A binder for this site on Cas2, a CRISPR-associated endoribonuclease from Actinomycetes, faced a mixed chemical problem. The helical surface offered positively charged arginines in one region and prolines, leucine and alanines in another, interspersed with histidines and other polar groups. Covering it meant burying nonpolar atoms while leaving charges and hydrogen-bonding groups with partners or access to water.

All structures and outcomes described here were computed, and they express a model's judgment of the interface with no laboratory measurement behind them.

Target sequence: MELLITYDVDTTTPEGERRLRRVAKICEGIGHRVQKSVFEVVCTPPQRLHLEAHLQATIDPTLDSVRIYHLDRGTFHTAKHLGAAIDAAHHDPLII

Starting binder sequence: DVSKFFDEFVQYLEIFLQNRDKYSEKLEKKAKKLYKRAKKLFKKVKKALKEHPDDDEVDMKYDMVKFVVKNLTKILKILEKQKAAQ

Modelled complex:
Amino acid sequence: MELLITYDVDTTTPEGERRLRRVAKICEGIGHRVQKSVFEVVCTPPQRLHLEAHLQATIDPTLDSVRIYHLDRGTFHTAKHLGAAIDAAHHDPLII
Amino acid sequence: DVSKFFDEFVQYLEIFLQNRDKYSEKLEKKAKKLYKRAKKLFKKVKKALKEHPDDDEVDMKYDMVKFVVKNLTKILKILEKQKAAQ
């Protein structure tokens, strides 16, 4: 399955900064970073459950938010990127 | 260690969620065994966090074990209600 993960962690405290680093590390362990707080993940249903449990154990539900979109297989291949890219590919800005 | 125990709990959780519609003595026995282990581990990580409050690894282990204890408490309540209703 293809998952798009976006998160917004409250970093107004040192505890929040630690949570942000952990959320990022969890996502990096299974997925590909496409934006500062956005990951593309290809995984199995058991891997998804583990990921969700780990994220839920890590965030503060009163301060932080995580959105997980279940996408159709092959959706990442259709993504159009404009501007700077994080991955090892190249930066190729087009105006369209 | 804590990461392996967390993985073991998530594997249990997957099975529990697939069979949550009726009481299972097997699922209850496993939940009670995991719960006892989780409580022992939680005592250890609470002590470790008190001794090393700025250690990120200890704080992460605390969060993981706290999550397991919380969810096993809920699971055991669900199983108790299912048992009483059969």

The starting binder met the target with two helices. On its helix 1, Phe6, Val10 and Glu14 lay along the target stretch from Pro46 to His54, and Asp7 hydrogen-bonded to target His50. On its helix 3, Asp56, Asp59 and Asp63 formed salt bridges with target arginines, Met60 touched target Arg22, Met64 touched target His54, and Phe67 rested on target Ala53, Gln56 and Ala57. Every swap was made in the binder and compared with the current lead, the best design up to that point.

## Trial 1: positions 6 and 67

Swapping phenylalanine 6 to glutamine and phenylalanine 67 to alanine was predicted to weaken binding greatly. The two rings had covered neighboring parts of one target helix, Phe6 at Ala53 and His54, and Phe67 at Ala53, Gln56 and Ala57. Without them, the binder could not be placed reliably. Losing so much nonpolar surface was a likely cause, although the paired swaps could not be judged separately. The starting design remained the current lead.

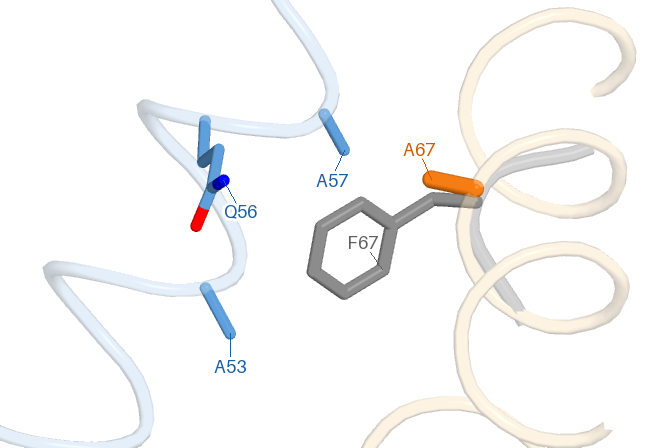
Phenylalanine 67 to alanine, overlaid on the earlier pose near target Ala53, Gln56 and Ala57, with the old side chain gray, the new one orange and target residues blue. Each close-up shows one of several predicted models, with close polar atoms joined by dashes; the text counts only contacts that most of the models share.

## Trial 2: positions 6 and 13

With phenylalanine 6 to arginine and leucine 13 to tyrosine, predicted affinity fell sharply. The model found no dependable arrangement for the complex. Arginine put a flexible, charged chain where a ring had lain against target Ala53 and His54, while tyrosine added bulk where Leu13 had only grazed target Leu49. Either might have disturbed the fit, and neither was kept.

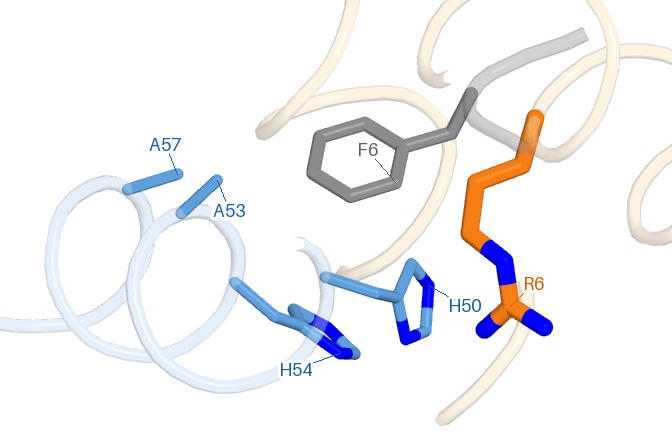
Phenylalanine 6 to arginine, shown with target His50, Ala53, His54 and Ala57.

## Trial 3: position 14

Changing glutamate 14 to tyrosine was predicted to strengthen binding. Glutamate had lain against target Pro46 and Leu49, whose side chains offered its charge no partner. Tyrosine kept those contacts and reached target Pro45, and binder Leu17 now settled against target Leu49 as well. Aromatic faces often stack well on proline rings, which probably made tyrosine a better match for this nonpolar patch. The variant became the current lead.

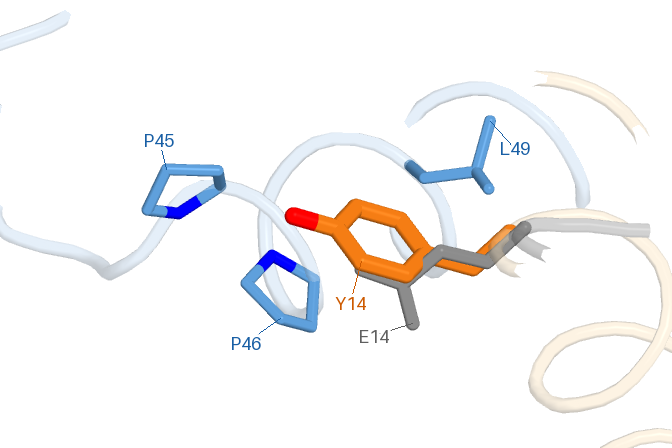
Glutamate 14 to tyrosine, shown with target Pro45, Pro46 and Leu49.

## Trial 4: positions 13 and 67

The swaps leucine 13 to phenylalanine and phenylalanine 67 to leucine were predicted to impair binding severely. In the current lead, Leu13 sat against target Leu49, and Phe67 spanned target Ala53, Gln56 and Ala57. The variant had no trustworthy pose. Both positions remained hydrophobic, so shape seemed to matter, whether through crowding at 13, reduced coverage at 67, or both. The pair was discarded.

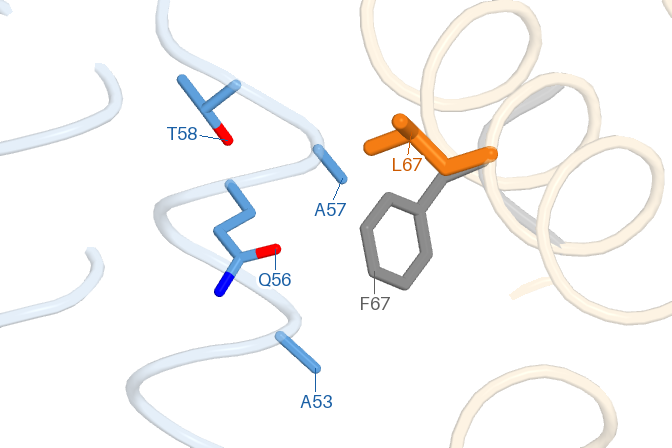
Phenylalanine 67 to leucine, overlaid on the earlier pose beside target Ala53, Gln56, Ala57 and Thr58.

## Trial 5: positions 7 and 10

Aspartate 7 to leucine, together with valine 10 to isoleucine, brought a steep fall in predicted affinity. Asp7 had hydrogen-bonded to target His50, and Val10 had nestled against target Leu49 and His50. A leucine side chain cannot make that bond, and isoleucine needs slightly more room than valine. The binder's placement became uncertain, with no way to tell which swap was responsible, and the current lead stood.

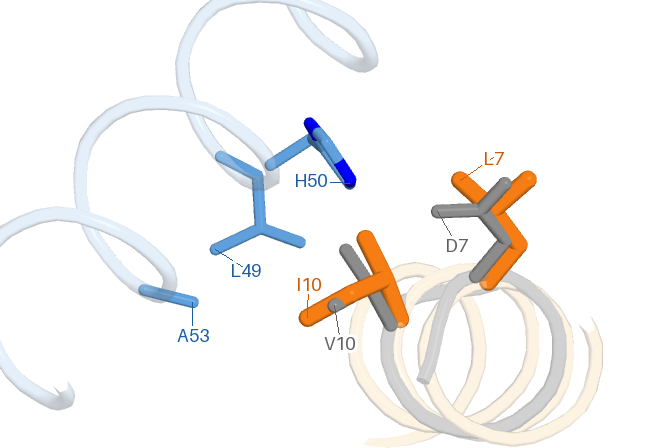
Valine 10 to isoleucine and aspartate 7 to leucine, shown with target Leu49, His50 and Ala53.

## Trial 6: position 10

On its own, valine 10 to glutamine was predicted to weaken binding greatly. The snug contact with target Leu49 and His50 gave way to a complex that could not be modelled with confidence. Glutamine is longer than valine and ends in an amide that is costly to bury without partners. The position appeared to suit a compact nonpolar group, and Val10 stayed.

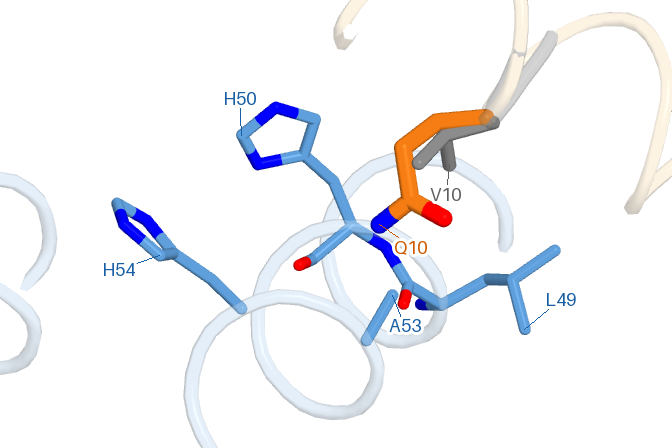
Valine 10 to glutamine, overlaid on the earlier pose near target Leu49, His50, Ala53 and His54.

## Trial 7: position 60

Predicted affinity rose with the swap of methionine 60 to glutamate. Both side chains lay against target Arg22, and in the variant binder Phe6 also reached target His50. A negative charge near an arginine plausibly improved the electrostatic match, but Glu60 formed no salt bridge in the model, so the contacts explained the gain only in part. Glu60 joined Tyr14 in the current lead.

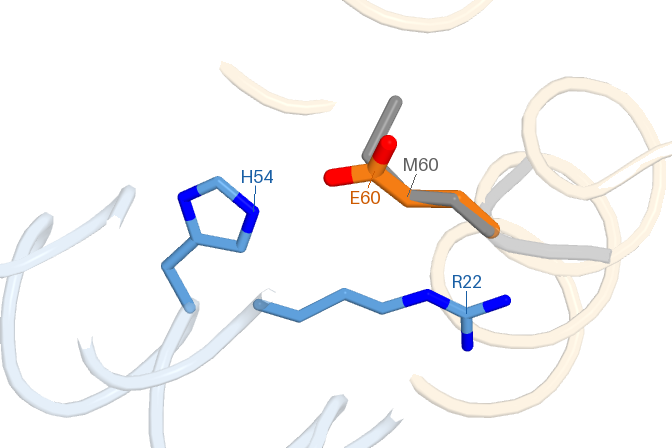
Methionine 60 to glutamate, shown with target Arg22 and His54.

## Trial 8: position 17

Replacing leucine 17 with glutamate was predicted to impair binding substantially. Leu17 had leaned on target Leu49, whereas glutamate made no lasting contact. Nearby, binder Leu13 lost target Leu49, Tyr14 lost target Pro45, and Val10 shifted from target His50 to Ala53.

New contacts appeared, with binder Asp7 resting on target His50 and Glu60 hydrogen-bonding to target His54, but they did not compensate. A charge at the edge of the nonpolar cluster seemed to loosen its neighbors too, and Leu17 was retained.

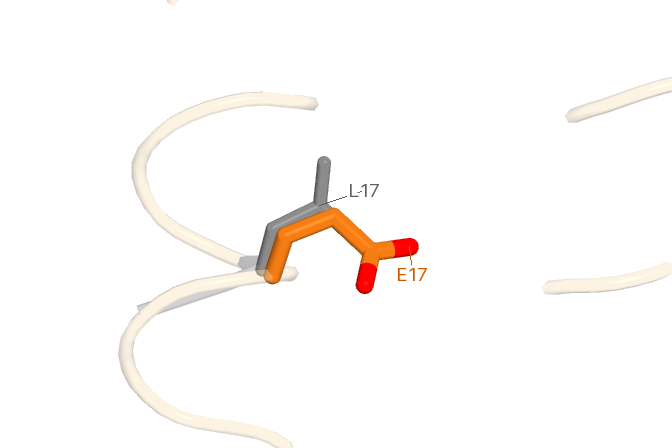
Leucine 17 to glutamate, with the old binder overlaid on the new pose and no target residue near enough to draw.

## Trial 9: position 67

A large fall in predicted affinity followed the swap of phenylalanine 67 to valine. The ring had stretched across target Ala53, Gln56 and Ala57, but valine reached only Ala57. Alanines leave a shallow surface that a broad side chain can cover, and valine was apparently too short for the job. This single swap showed that hydrophobic character alone was insufficient here, and it was dropped.

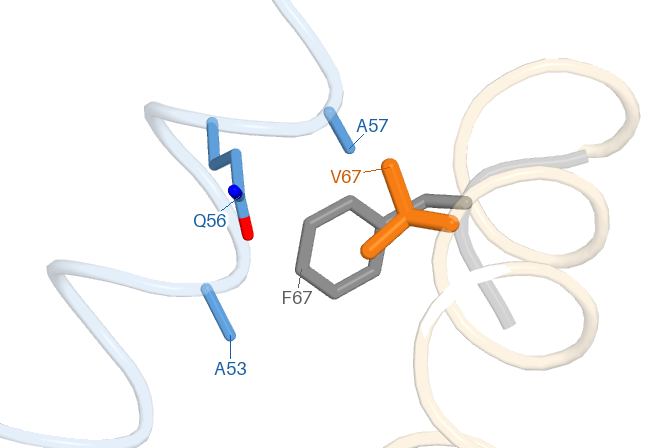
Phenylalanine 67 to valine, shown with target Ala53, Gln56 and Ala57.

## Trial 10: positions 64 and 67

Together, methionine 64 to leucine and phenylalanine 67 to tyrosine were predicted to improve binding. Met64 by then only brushed target His54 and Ala57, and leucine did the same. Tyr67 preserved the ring's contacts with target Ala53, Gln56 and Ala57 and added a hydrogen bond to Gln56. That bond offered a reasonable explanation, but neither swap was tested alone, so the credit belonged to the pair. Both entered the current lead.

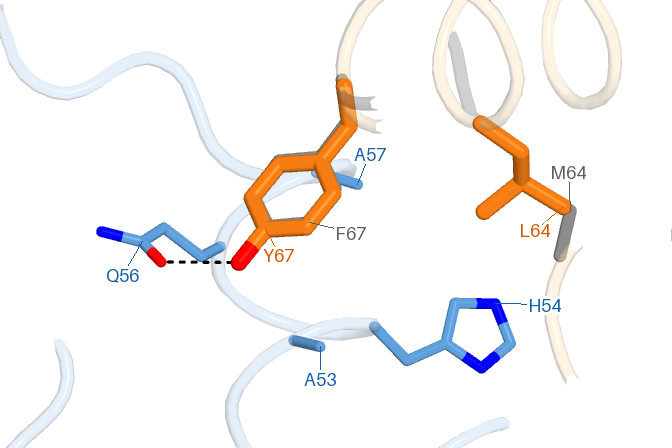
Phenylalanine 67 to tyrosine and methionine 64 to leucine, shown with target Ala53, His54, Gln56 and Ala57.

## Trial 11: position 6

The swap of phenylalanine 6 to asparagine was predicted to weaken binding drastically. Phe6 had lain against target His50, Ala53 and His54, and with asparagine no convincing pose emerged. A small amide could presumably neither fill that space nor offer the histidines a broad flat face. Unlike the earlier trials at this position, this one isolated the loss of the ring. The current lead was unchanged.

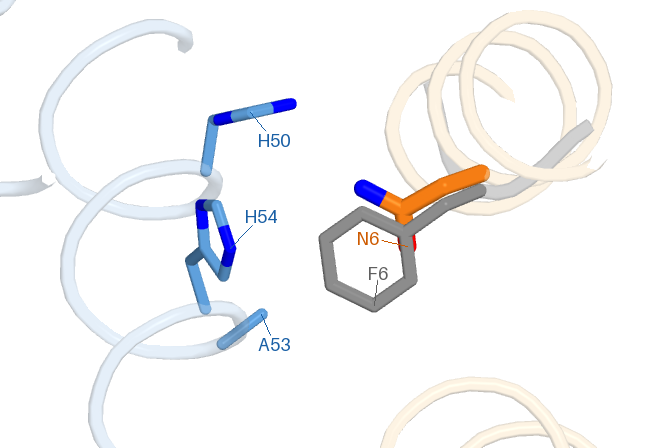
Phenylalanine 6 to asparagine, overlaid on the earlier pose beside target His50, Ala53 and His54.

## Trial 12: positions 10 and 56

Predicted affinity fell a long way with valine 10 to tryptophan and aspartate 56 to isoleucine. Val10 had fitted against target Leu49 and His50. Asp56 had rested on target Arg18, forming a salt bridge with it, and made a backbone hydrogen bond with target Arg22. The variant could not be positioned with any certainty. Tryptophan may have been too bulky, and isoleucine removed a complementary charge, but their effects were inseparable. Neither was adopted.

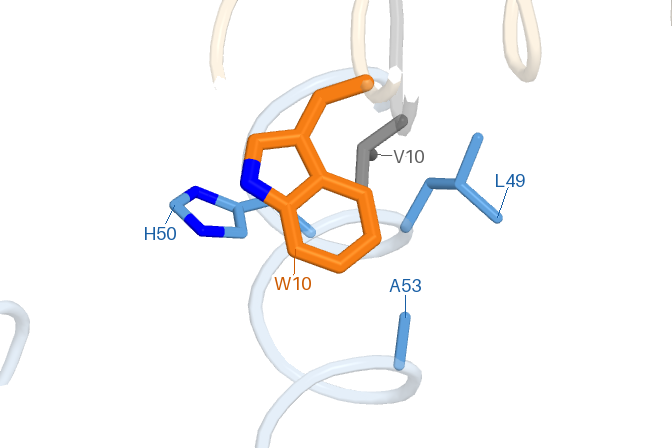
Valine 10 to tryptophan, shown with target Leu49, His50 and Ala53.

## Trial 13: position 60

Changing glutamate 60 to tyrosine was predicted to impair binding. Tyrosine still touched target Arg22 and even gained a hydrogen bond to target His54. However, binder Asp59 lost its salt bridge with target Arg18 and its packing against Arg22, while binder Phe6 lost target His50. The new bond apparently did not repay those losses. Glutamate had now outperformed both methionine and tyrosine, consistent with a preference for negative charge here, and it stayed.

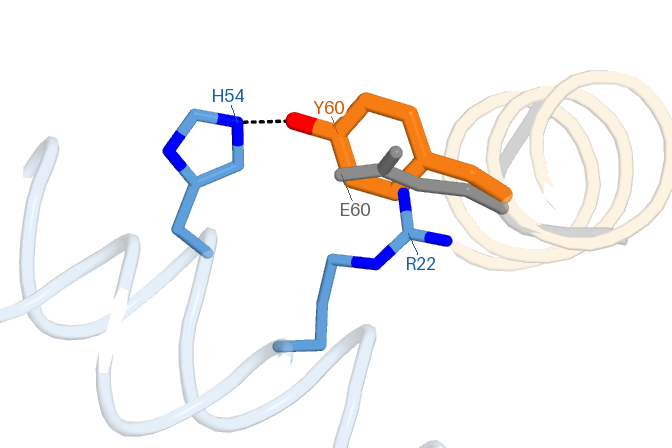
Glutamate 60 to tyrosine, shown with target Arg22 and His54.

## Trial 14: positions 13 and 63

When leucine 13 to glutamine was combined with aspartate 63 to asparagine, predicted affinity fell. Gln13 only skimmed target Leu49 and Ala53, where leucine had sat firmly on Leu49. Neutral Asn63 gave up the salt bridge to target Arg22 and made only glancing contact with it and target Ala57. Binder Tyr67 also lost its hydrogen bond to target Gln56. Either the nonpolar or the ionic loss could have accounted for the result, and the pair was set aside.

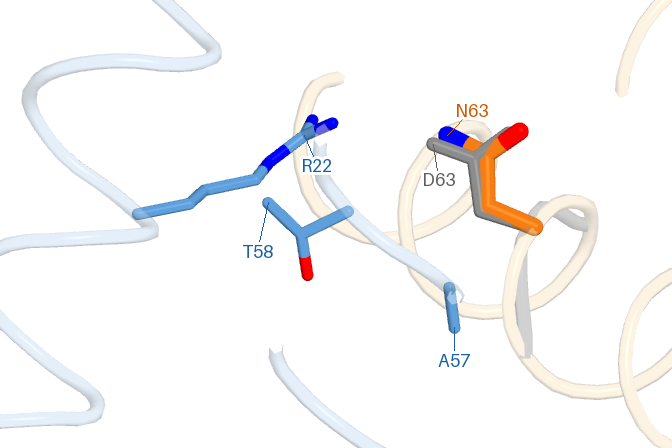
Aspartate 63 to asparagine, shown with target Arg22, Ala57 and Thr58.

## Trial 15: position 14

Exchanging tyrosine 14 for methionine was predicted to weaken binding. Methionine held on to target Pro46 and Leu49 but missed Pro45, and binder Leu13 and Leu17 both came away from Leu49. Its contacts resembled those of the original glutamate, suggesting that tyrosine had done more than remove a charge. The broad ring probably helped seat this whole end of the helix, and Tyr14 was kept.

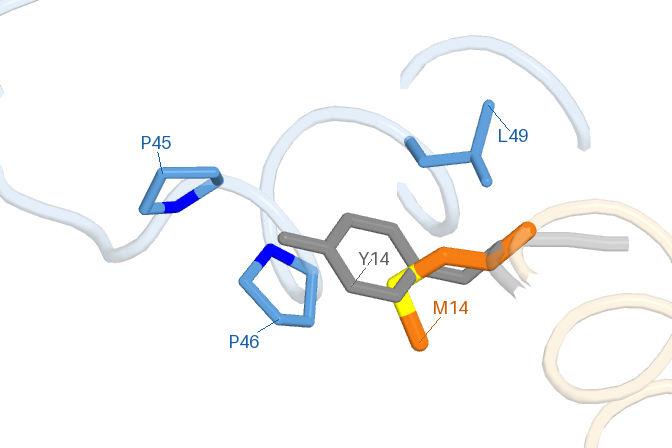
Tyrosine 14 to methionine, shown with target Pro45, Pro46 and Leu49.

## Trial 16: position 6

With phenylalanine 6 to threonine, predicted affinity fell steeply. Once the ring against target His50, Ala53 and His54 was gone, the model could not settle on a pose. Threonine is short, polar and less favorable in a helix, any of which may have contributed. Like asparagine, it was a poor substitute for the ring, and the current lead stood.

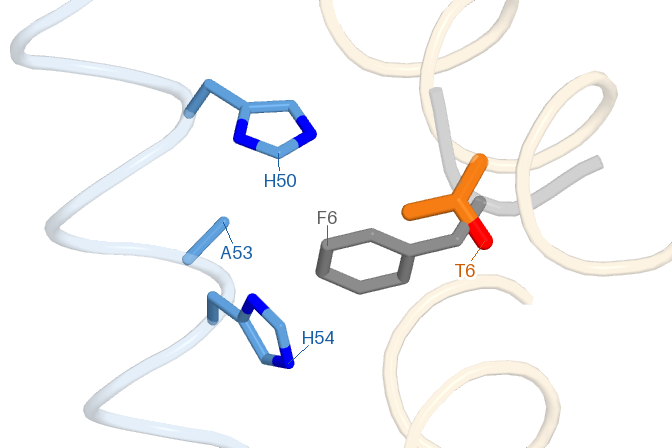
Phenylalanine 6 to threonine, overlaid on the earlier pose beside target His50, Ala53 and His54.

## The final design and the target's preferences

The best design overall came from trial 10 and carried glutamate 14 to tyrosine, methionine 60 to glutamate, methionine 64 to leucine and phenylalanine 67 to tyrosine. Its interface was modelled with confidence, and its predicted affinity rose far above that of the starting binder.

Final binder sequence: DVSKFFDEFVQYLYIFLQNRDKYSEKLEKKAKKLYKRAKKLFKKVKKALKEHPDDDEVDEKYDLVKYVVKNLTKILKILEKQKAAQ

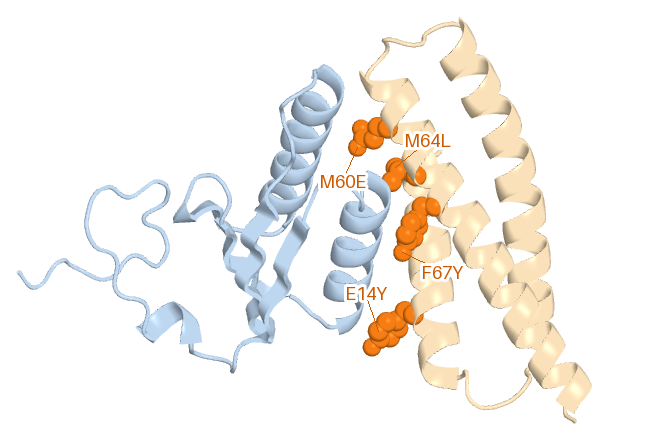
The whole final complex, with the target pale blue, the binder pale orange and side chains that differ from the start as orange spheres.

The predictions favored aromatic rings at three binder positions: Phe6 against target His50, Ala53 and His54, Tyr14 across target Pro45, Pro46 and Leu49, and Tyr67 over target Ala53, Gln56 and Ala57. Around target Leu49, they favored a compact Val10 flanked by the nonpolar Leu13 and Leu17, although position 13 was only changed in paired swaps. Leu64 remained peripheral, with no separately established benefit.

Facing target Arg18 and Arg22, the favored surface was acidic, made of binder Asp56, Asp59, Glu60 and Asp63, while binder Asp7 supplied a hydrogen bond to target His50. Among these, only position 60 was tested alone, so the case for the others rested on modelled contacts and, apart from Asp59, paired swaps.

The predictions argued against small or polar replacements for Phe6, a shorter side chain at 67, and polar or charged groups at 10 and 17. They also discouraged adding a hydrogen bond at the expense of neighboring contacts. Overall, they favored well-fitted rings and aliphatic side chains along the target's nonpolar stretch, with negative charge directed toward its arginines.